Engineer: The target is a nuclear transport factor 2 family protein from Chloroflexota.

Target sequence: MSTIRRPLVSMLLTLAMASSAACGGGESEAPPPAPPAGPIEPGEAEIAAYLSERTMELWVVYNRYHLQGLRAFYEESYWLEEEEELRRNMAPFESRGITFTAEETSPPRQIEPGKWELKHKVSFSGGSLNMRFIYERFDGEWLLTHAETD

Starting binder: NDDNFQITIRERSRGDRLTYIVIIRIRNDGRPETFTFIIKFRDDGNRRRRRRVRRRVYELAIDLAVLLSQARR

The two are predicted to dock like this:
């Protein structure tokens, strides 16, 4: 069994499992479905929770070293700018089995309409760095337009 | 230990971005390896903040060099 990586993944899964009460909605369908007239605009707390979870999922994909899996998080033109840097930085980490643990260092917040900021502290054995993420909404999807060291 | 590393850091400032090119050269199992990382920050024109960012980049570069030297495949 992998020893060091499993505790970190287990902590992340535990946080996701703690919020999995929201995922139990498919169980009984006791209340009538919401009208299909159109999506209800999510409130700021709902967007913040979604982006928090989404960005933790990003680290799961990064730690699996699946470059093309990361593409789904990025706005297309930004992906084209960043793909080579991501590939370059991930290769030495993959070859040495280095994985990262991330934690939010401030709540997600809206800095402009439709533009949200998240900040993470990202740790590895013997070090850490701070990251800043900006999401913007495109056709109902939240996509990264910035992922930079803070 | 027998392994050593060398770190070269280049800073570029363009528009609202500070870009650091961190080059780490290490000998690992007798074969030299070179790693290049591109680290970006916002540049708000504040000289005190730029000094803090440079310090953080130095610290991160050392942490990465130690990590890469010790985490052998």
């Amino acid at each position: 069994m992998s020893t060091i990586r499993r505790p970190l993944v287990s902590m992340l899964l535990t946080l996701a499992m703690a919020s999995s009460a929201a995922c139990g909605g498919g169980e009984s369908e006791a209340p009538p479905p919401a009208p299909p007239a159109g999506p209800i605009e999510p409130g700021e707390a709902e967007i913040a929770a979604y982006l928090s979870e989404r960005t933790m999922e990003l680290w799961v994909v990064y730690n699996r070293y699946h470059l093309q899996g990361l593409r789904a998080f990025y706005e297309e033109s930004y992906w084209l700018e960043e793909e080579e840097e991501l590939r370059r930085n991930m290769a030495p980490f993959e070859s040495r089995g280095i994985t990262f643990t991330a934690e939010e260092t401030s709540p997600p917040r809206q800095i402009e309409p439709g533009k949200w900021e998240l900040k993470h502290k990202v740790s590895f054995s013997g070090g850490s760095l701070n990251m800043r993420f900006i999401y913007e909404r495109f056709d109902g999807e939240w996509l990264l337009t910035h992922a930079e060291t803070d | 230990n027998d392994d050593n590393f060398q770190i070269t850091i280049r800073e570029r400032s363009r528009g609202d971005r500070l870009t650091y090119i961190v080059i780490i050269r290490i000998r690992n199992d007798g074969r030299p390896e070179t790693f290049t990382f591109i680290i970006k920050f916002r540049d708000d024109g504040n000289r005190r903040r730029r000094r803090r960012v440079r310090r953080r980049v130095y610290e991160l570069a050392i942490d990465l060099a130690v990590l890469l030297s010790q985490a052998r495949r």

Analyst: All structures and binding effects discussed here are predicted by a model, and none is an experimental result.

Engineer: The first round makes Lys40Leu + Arg73His, in the binder's third strand and at its tail. What happens?

Analyst: The starting design, our parent, has no reliable placement on the target, so its contacts are unknown. Predicted binding is weaker. Two positive charges go together, and neither loss can be singled out.

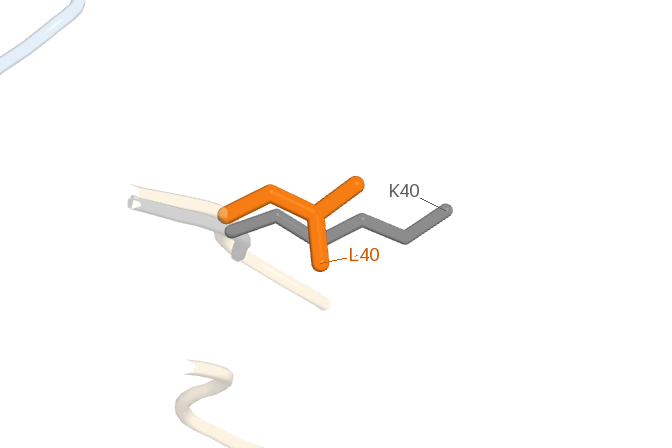
Lys40Leu, with the old binder laid onto the new pose: the old side chain is gray, the new one orange, and target residues, blue when shown, are too distant to draw. Throughout, dashed lines are the polar contacts of just the one model drawn; the discussion ignores those that don't recur across predictions.

Engineer: What about Arg42Met, in the loop after that strand?

Analyst: Arg42 has no known partner, and predicted binding is about the same. The uncharged replacement leaves the placement uncertain, and the parent stays.

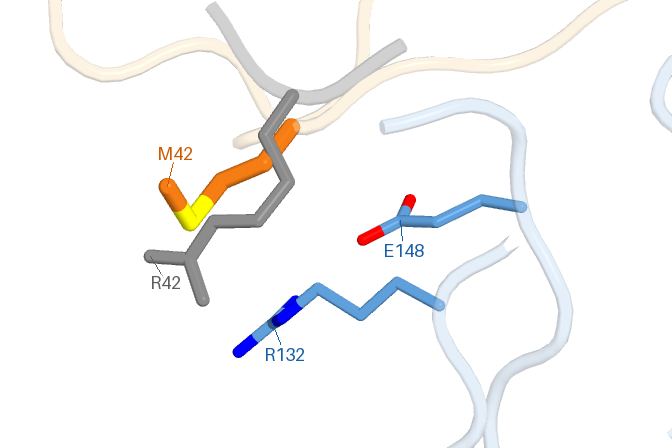
Arg42Met with target Arg132 and Glu148.

Engineer: And Lys40Glu + Asp63Ser, pairing the strand with the helix?

Analyst: Neither old residue has assignable contacts. The variant is less likely to bind, by the model. Reversing the strand's charge or removing the helix's could be responsible.

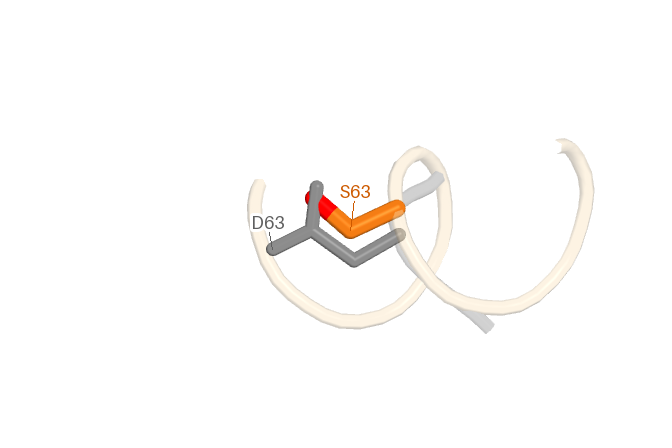
Asp63Ser, with the old binder laid onto the new pose and no target residue nearby.

Engineer: How does Ile39Val fare in the third strand?

Analyst: Ile39's contacts are unknown, and predicted binding hardly moves, so the parent is kept. Both side chains are branched and suit strands, which may explain the tolerance.

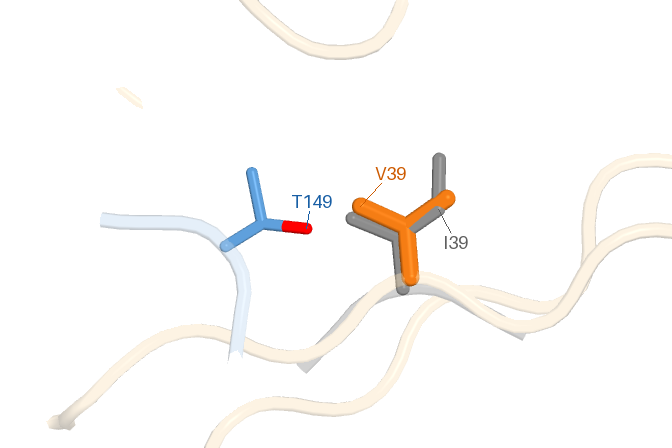
Ile39Val with target Thr149.

Engineer: What about Ile26Tyr + Phe37Glu, in the second and third strands?

Analyst: Neither has an established partner. Predicted binding is weaker. Enlarging one hydrophobic residue and replacing another with a charge might disturb packing, but no dependable pose shows this.

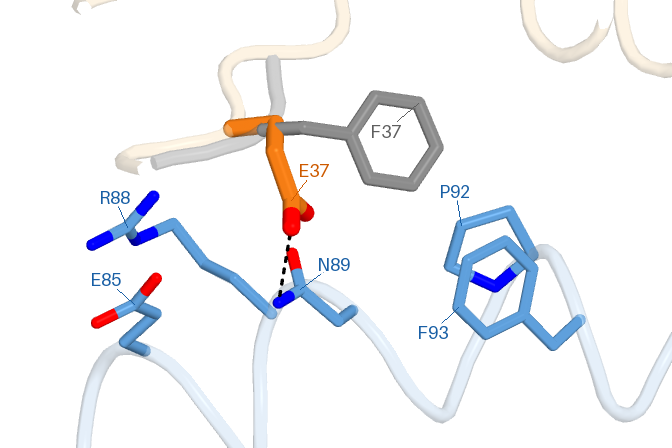
Phe37Glu with target Asn89, Pro92 and Phe93.

Engineer: And Phe37Asn + Asp63Arg?

Analyst: The old contacts are again unresolved, and this variant is less likely to bind, by the model. Losing the aromatic ring is a recurring suspect, though each time another mutation accompanies it.

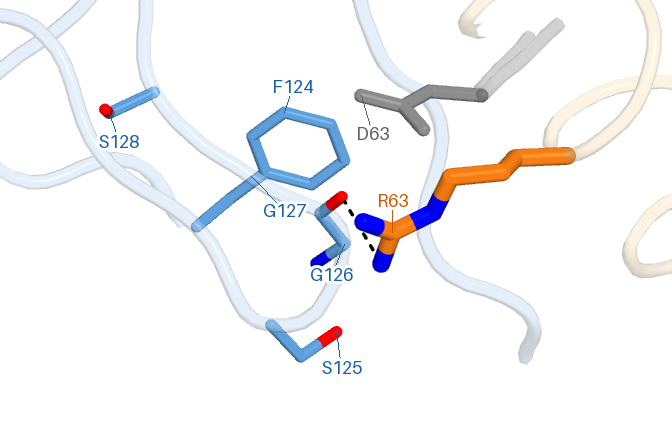
Asp63Arg with target residues Phe124 through Ser128.

Engineer: What does Glu33Tyr + Lys40Pro do to the third strand?

Analyst: Neither original side chain can be placed against the target. Predicted binding weakens. Proline lacks the backbone hydrogen used in strand pairing, a plausible cost, although tyrosine may contribute.

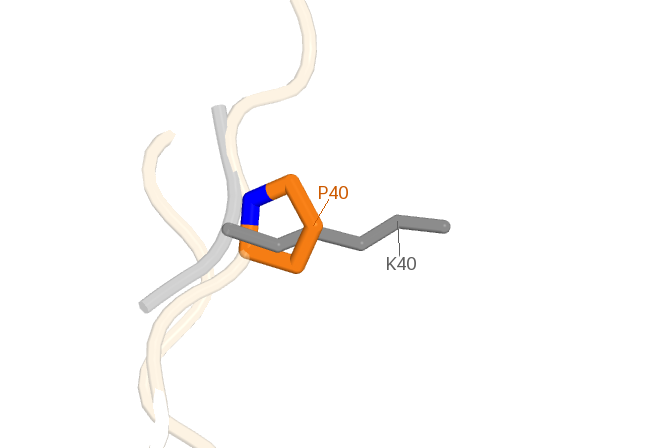
Lys40Pro, with the old binder laid onto the new pose and no target residue in range.

Engineer: How about Phe41Leu + Leu68Glu, in strand and helix?

Analyst: Their partners are unknown, and the pair gives weaker predicted binding. Both mutations reduce hydrophobic surface, which could matter for folding or binding.

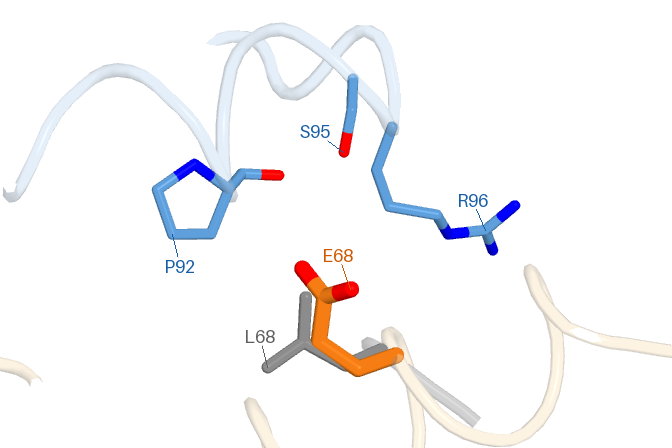
Leu68Glu with target Pro92, Ser95 and Arg96, the old binder laid onto the new pose.

Engineer: What happens with Lys40Tyr alone?

Analyst: Lys40 still has no defined contacts. The design is less likely to bind, by the model. This isolates the position and suggests that lysine's charge or flexibility is useful.

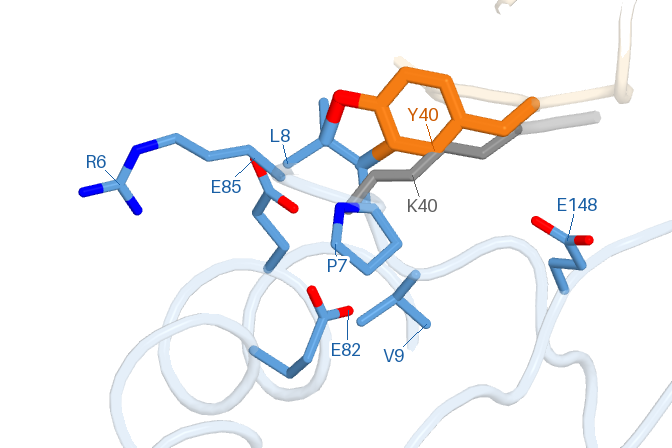
Lys40Tyr with target residues including Glu82, Glu85 and Glu148.

Engineer: What about Ala71Leu, in the loop beyond the helix?

Analyst: What Ala71 touches is uncertain. Predicted binding is weaker with leucine. The larger side chain may be hard to accommodate, but the variant's placement is too doubtful to show a clash.

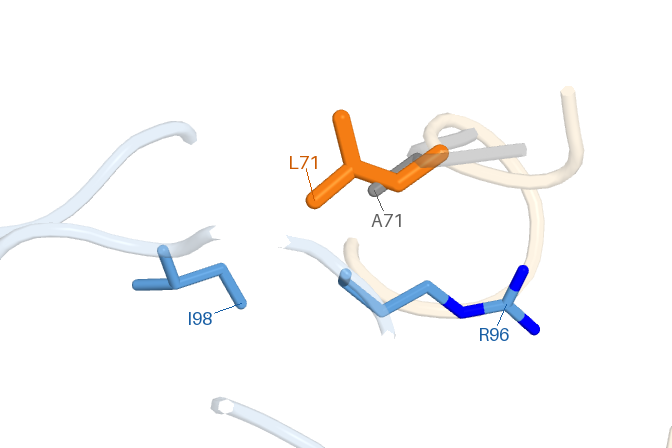
Ala71Leu with target Arg96 and Ile98, the old binder laid onto the new pose.

Engineer: And Asn28Gln + Lys40Arg, in a loop and the third strand?

Analyst: With no trustworthy contacts for either old residue, predicted binding comes out essentially level, and the parent stays. Among the replacements at binder position 40 so far, only arginine keeps the positive charge and only its variant avoids a loss, hinting that charge matters.

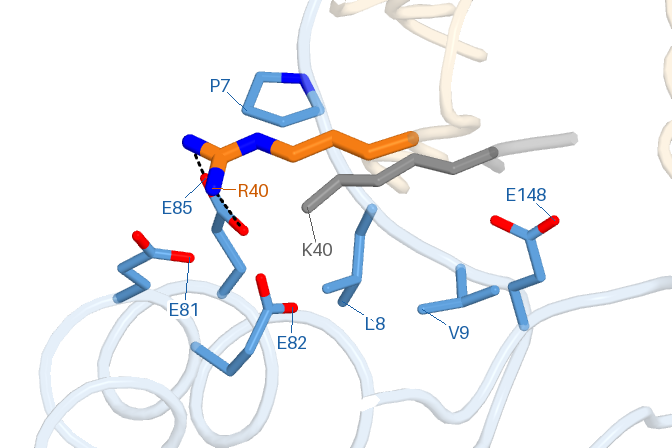
Lys40Arg with target residues including Glu81, Glu82, Glu85 and Glu148.

Engineer: What does Leu68Glu do by itself?

Analyst: Leu68's partners remain unresolved. The variant is less likely to bind, by the model, so this helix mutation is costly even without Phe41Leu. No reliable contacts explain it, though the position may need a hydrophobic side chain.

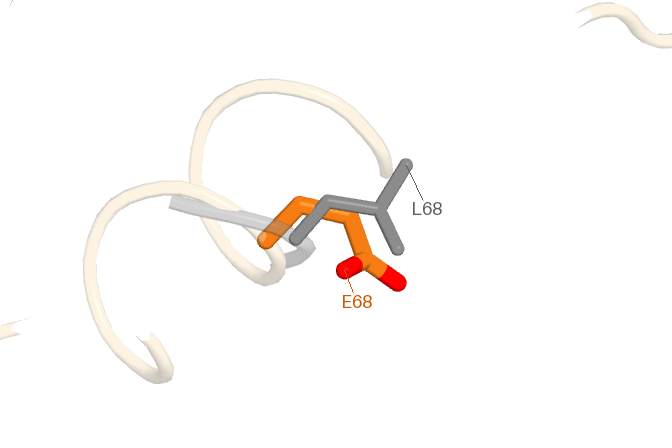
Leu68Glu, with the old binder laid onto the new pose and no target residue close enough to draw.

Engineer: And the helix neighbors, Leu67Phe + Leu68Lys?

Analyst: Neither leucine has known contacts, and predicted binding is weaker. Variants with either charge at binder position 68 now lose ground, consistent with a hydrophobic preference, but the added bulk at 67 could also be responsible.

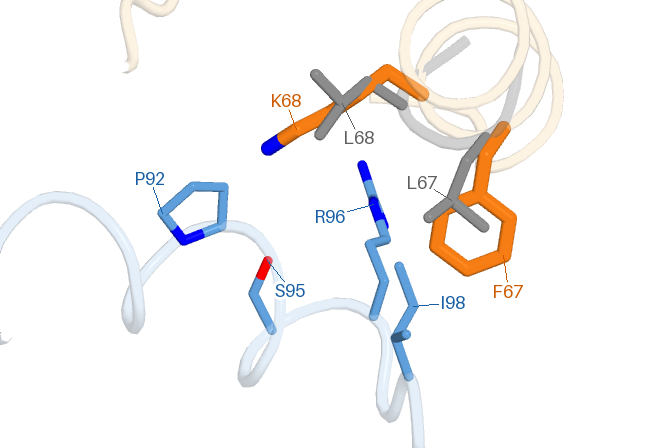
Leu67Phe + Leu68Lys with target Pro92, Ser95, Arg96 and Ile98, the old binder laid onto the new pose.

Engineer: What about Asp44Val, in the loop between the third strand and the helix?

Analyst: Asp44 has no identifiable partner. Predicted binding is stronger, and this becomes the parent. The binder now has a credible pose, yet Val44 makes no consistent contact with the target, so direct contacts do not explain the gain. Removing a negative charge might ease the approach to an acidic surface or change the loop's shape.

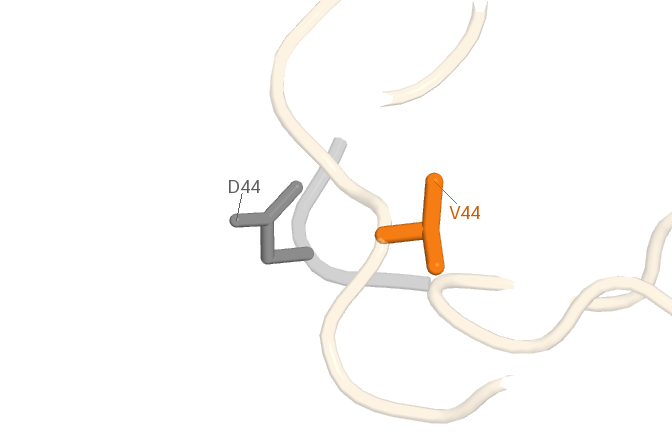
Asp44Val, with the old binder laid onto the new pose and no target residue nearby.

Engineer: On that parent, how does Lys40Leu + Ile62Ala fare?

Analyst: Binder Lys40 forms salt bridges with target Glu82 and Glu85, lies against Glu85 and hydrogen-bonds to the backbone of Glu81. In the binder's helix, Ile62 rests on target Pro7. Predicted binding is far weaker, and the pose becomes unreliable again. Leucine cannot pair with those glutamates, which fits the earlier rounds at position 40, but shortening Ile62 may share the blame.

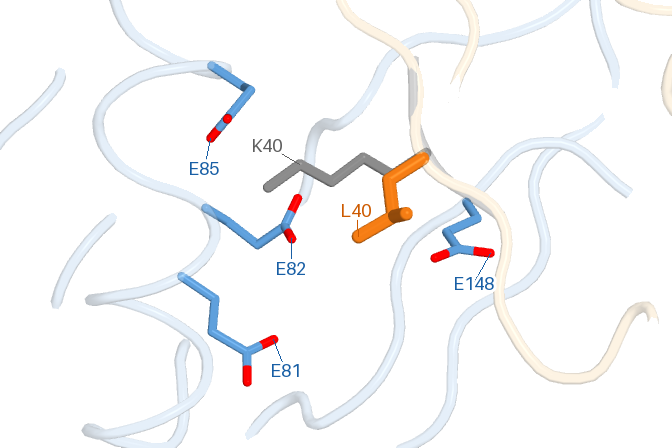
Lys40Leu with target Glu81, Glu82, Glu85 and Glu148, the variant laid onto the parent's pose.

Engineer: And Asp63Met + Leu67Ala, both in the helix?

Analyst: Asp63 touches target Val9, Ser10 and Phe124, with a hydrogen bond to the Ser10 backbone. Leu67 sits against target Ile98, Phe124 and Ser125. The variant is far more likely to bind, by the model, and becomes the parent.

The binder shifts, with Met63 against target Phe124 and Gly126, and Ala67 against Phe124 and Ser125. Binder Leu68 gains target Ile98, while binder Gln6 leaves target Thr3. Methionine may suit the aromatic surface, and alanine may let the helix settle closer, but this round cannot separate their effects.

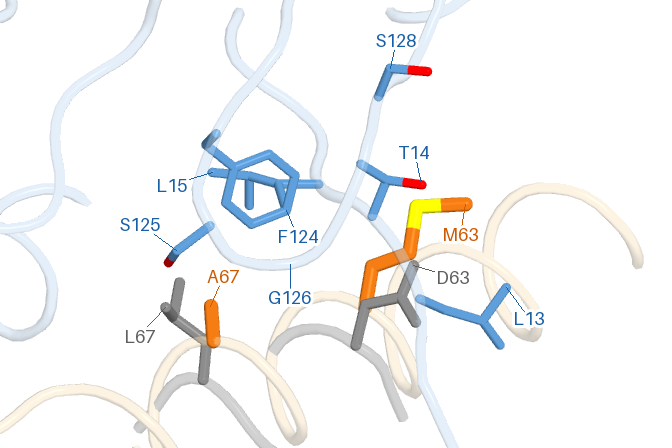
Asp63Met + Leu67Ala with target residues including Leu15, Phe124, Ser125 and Gly126.

Engineer: What about Ile21Thr + Arg49Gln, in the second strand and the helix?

Analyst: Neither old residue has a lasting contact with the target. Predicted binding is about the same, so the parent is kept. The replacements also stay out of the interface, which probably explains the tolerance, although the pose moves and binder Ala71 loses its backbone hydrogen bond to target Arg96.

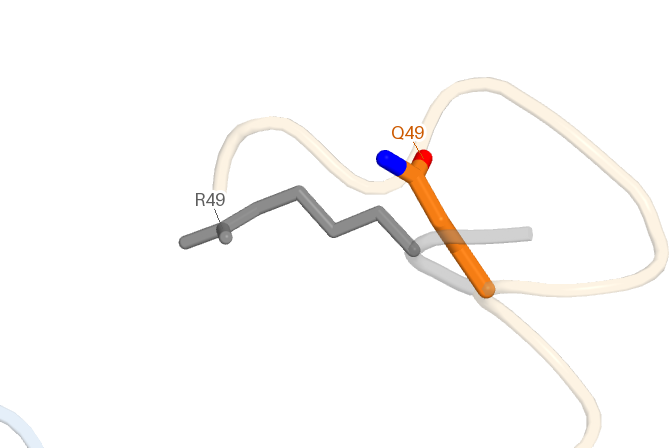
Arg49Gln, with no target residue in range.

Engineer: What happens with Ile62Gln + Met63Asp?

Analyst: In this parent, Ile62 meets target Leu13, and Met63 meets target Phe124 and Gly126. Predicted binding is essentially unchanged, and the parent stays.

Gln62 has no persistent partner, while Asp63 touches target Phe124, Gly126 and Gly127. As the pose shifts, binder Arg42 gains a salt bridge to target Glu148, and binder Leu60 and Leu68 reach target Leu129 and Pro92, respectively. Binder Lys40 loses its hydrogen bond to target Glu81. These changes may offset one another. Methionine appears dispensable here, hinting that Leu67Ala matters in the earlier gain, though Ile62Gln clouds the comparison.

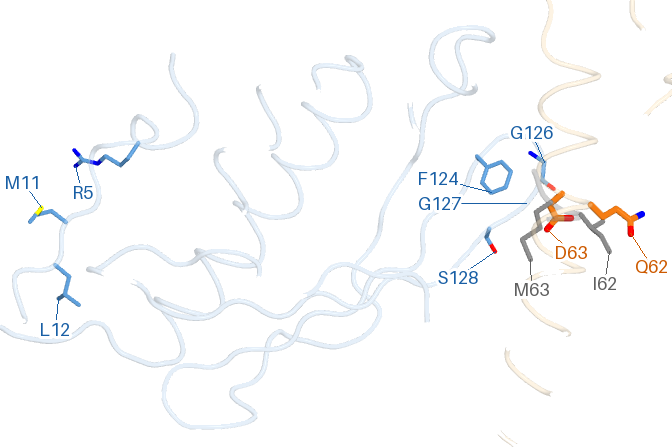
Ile62Gln + Met63Asp with target residues including Met11, Leu12, Phe124, Gly126 and Gly127.

Engineer: And Phe37Tyr, in the third strand?

Analyst: Phe37 nestles against target Asn89, Pro92 and Phe93. Predicted binding is far weaker, and the variant has no dependable placement. Tyrosine adds only a hydroxyl, so this patch probably lacks either room for it or a suitable hydrogen-bond partner. That also fits the losses in the variants carrying glutamate or asparagine here.

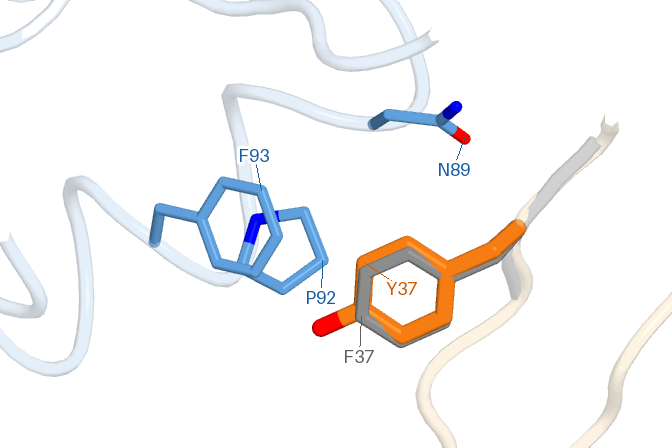
Phe37Tyr with target Asn89, Pro92 and Phe93, the variant laid onto the parent's pose.

Engineer: Which design is best overall?

Analyst: The one carrying Asp44Val + Asp63Met + Leu67Ala. Its predicted binding is far stronger than the starting design's, and its interface is modelled with confidence.

Final binder: NDDNFQITIRERSRGDRLTYIVIIRIRNDGRPETFTFIIKFRDVGNRRRRRRVRRRVYELAIMLAVALSQARR

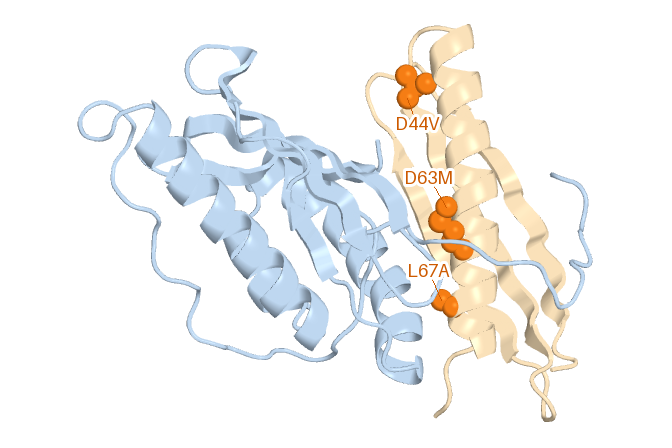
The whole final complex, with the target pale blue, the binder pale orange and the side chains from Asp44Val + Asp63Met + Leu67Ala as orange spheres.

Engineer: What does this target want from a binder?

Analyst: The predictions favor a strand and a helix working together. On the strand, they favor phenylalanine at binder position 37, against target Pro92 and Phe93, and a positive side chain at 40, beside target Glu81, Glu82 and Glu85. The backbones of binder Ile38, Lys40 and Arg42 hydrogen-bond to target Asn89, Glu85 and Glu148, respectively. Modelled salt bridges join binder Arg17 and Arg42 to target Glu81, and binder Glu33 to target Arg96, though their individual value is unproven.

On the helix, the predictions favor a largely hydrophobic face: binder Leu60 and Leu64 against target Leu15, and Leu68 against target Arg96 and Ile98. Small residues seem to suit binder position 67, by target Phe124, and position 71 just past the helix. Position 63 takes methionine, or aspartate alongside Gln62. Away from the interface, valine is favored over aspartate at 44.

They argue against polar groups at binder position 37, even tyrosine's hydroxyl, and against losing the positive charge at 40, placing a charge at 68 or enlarging 71 to leucine.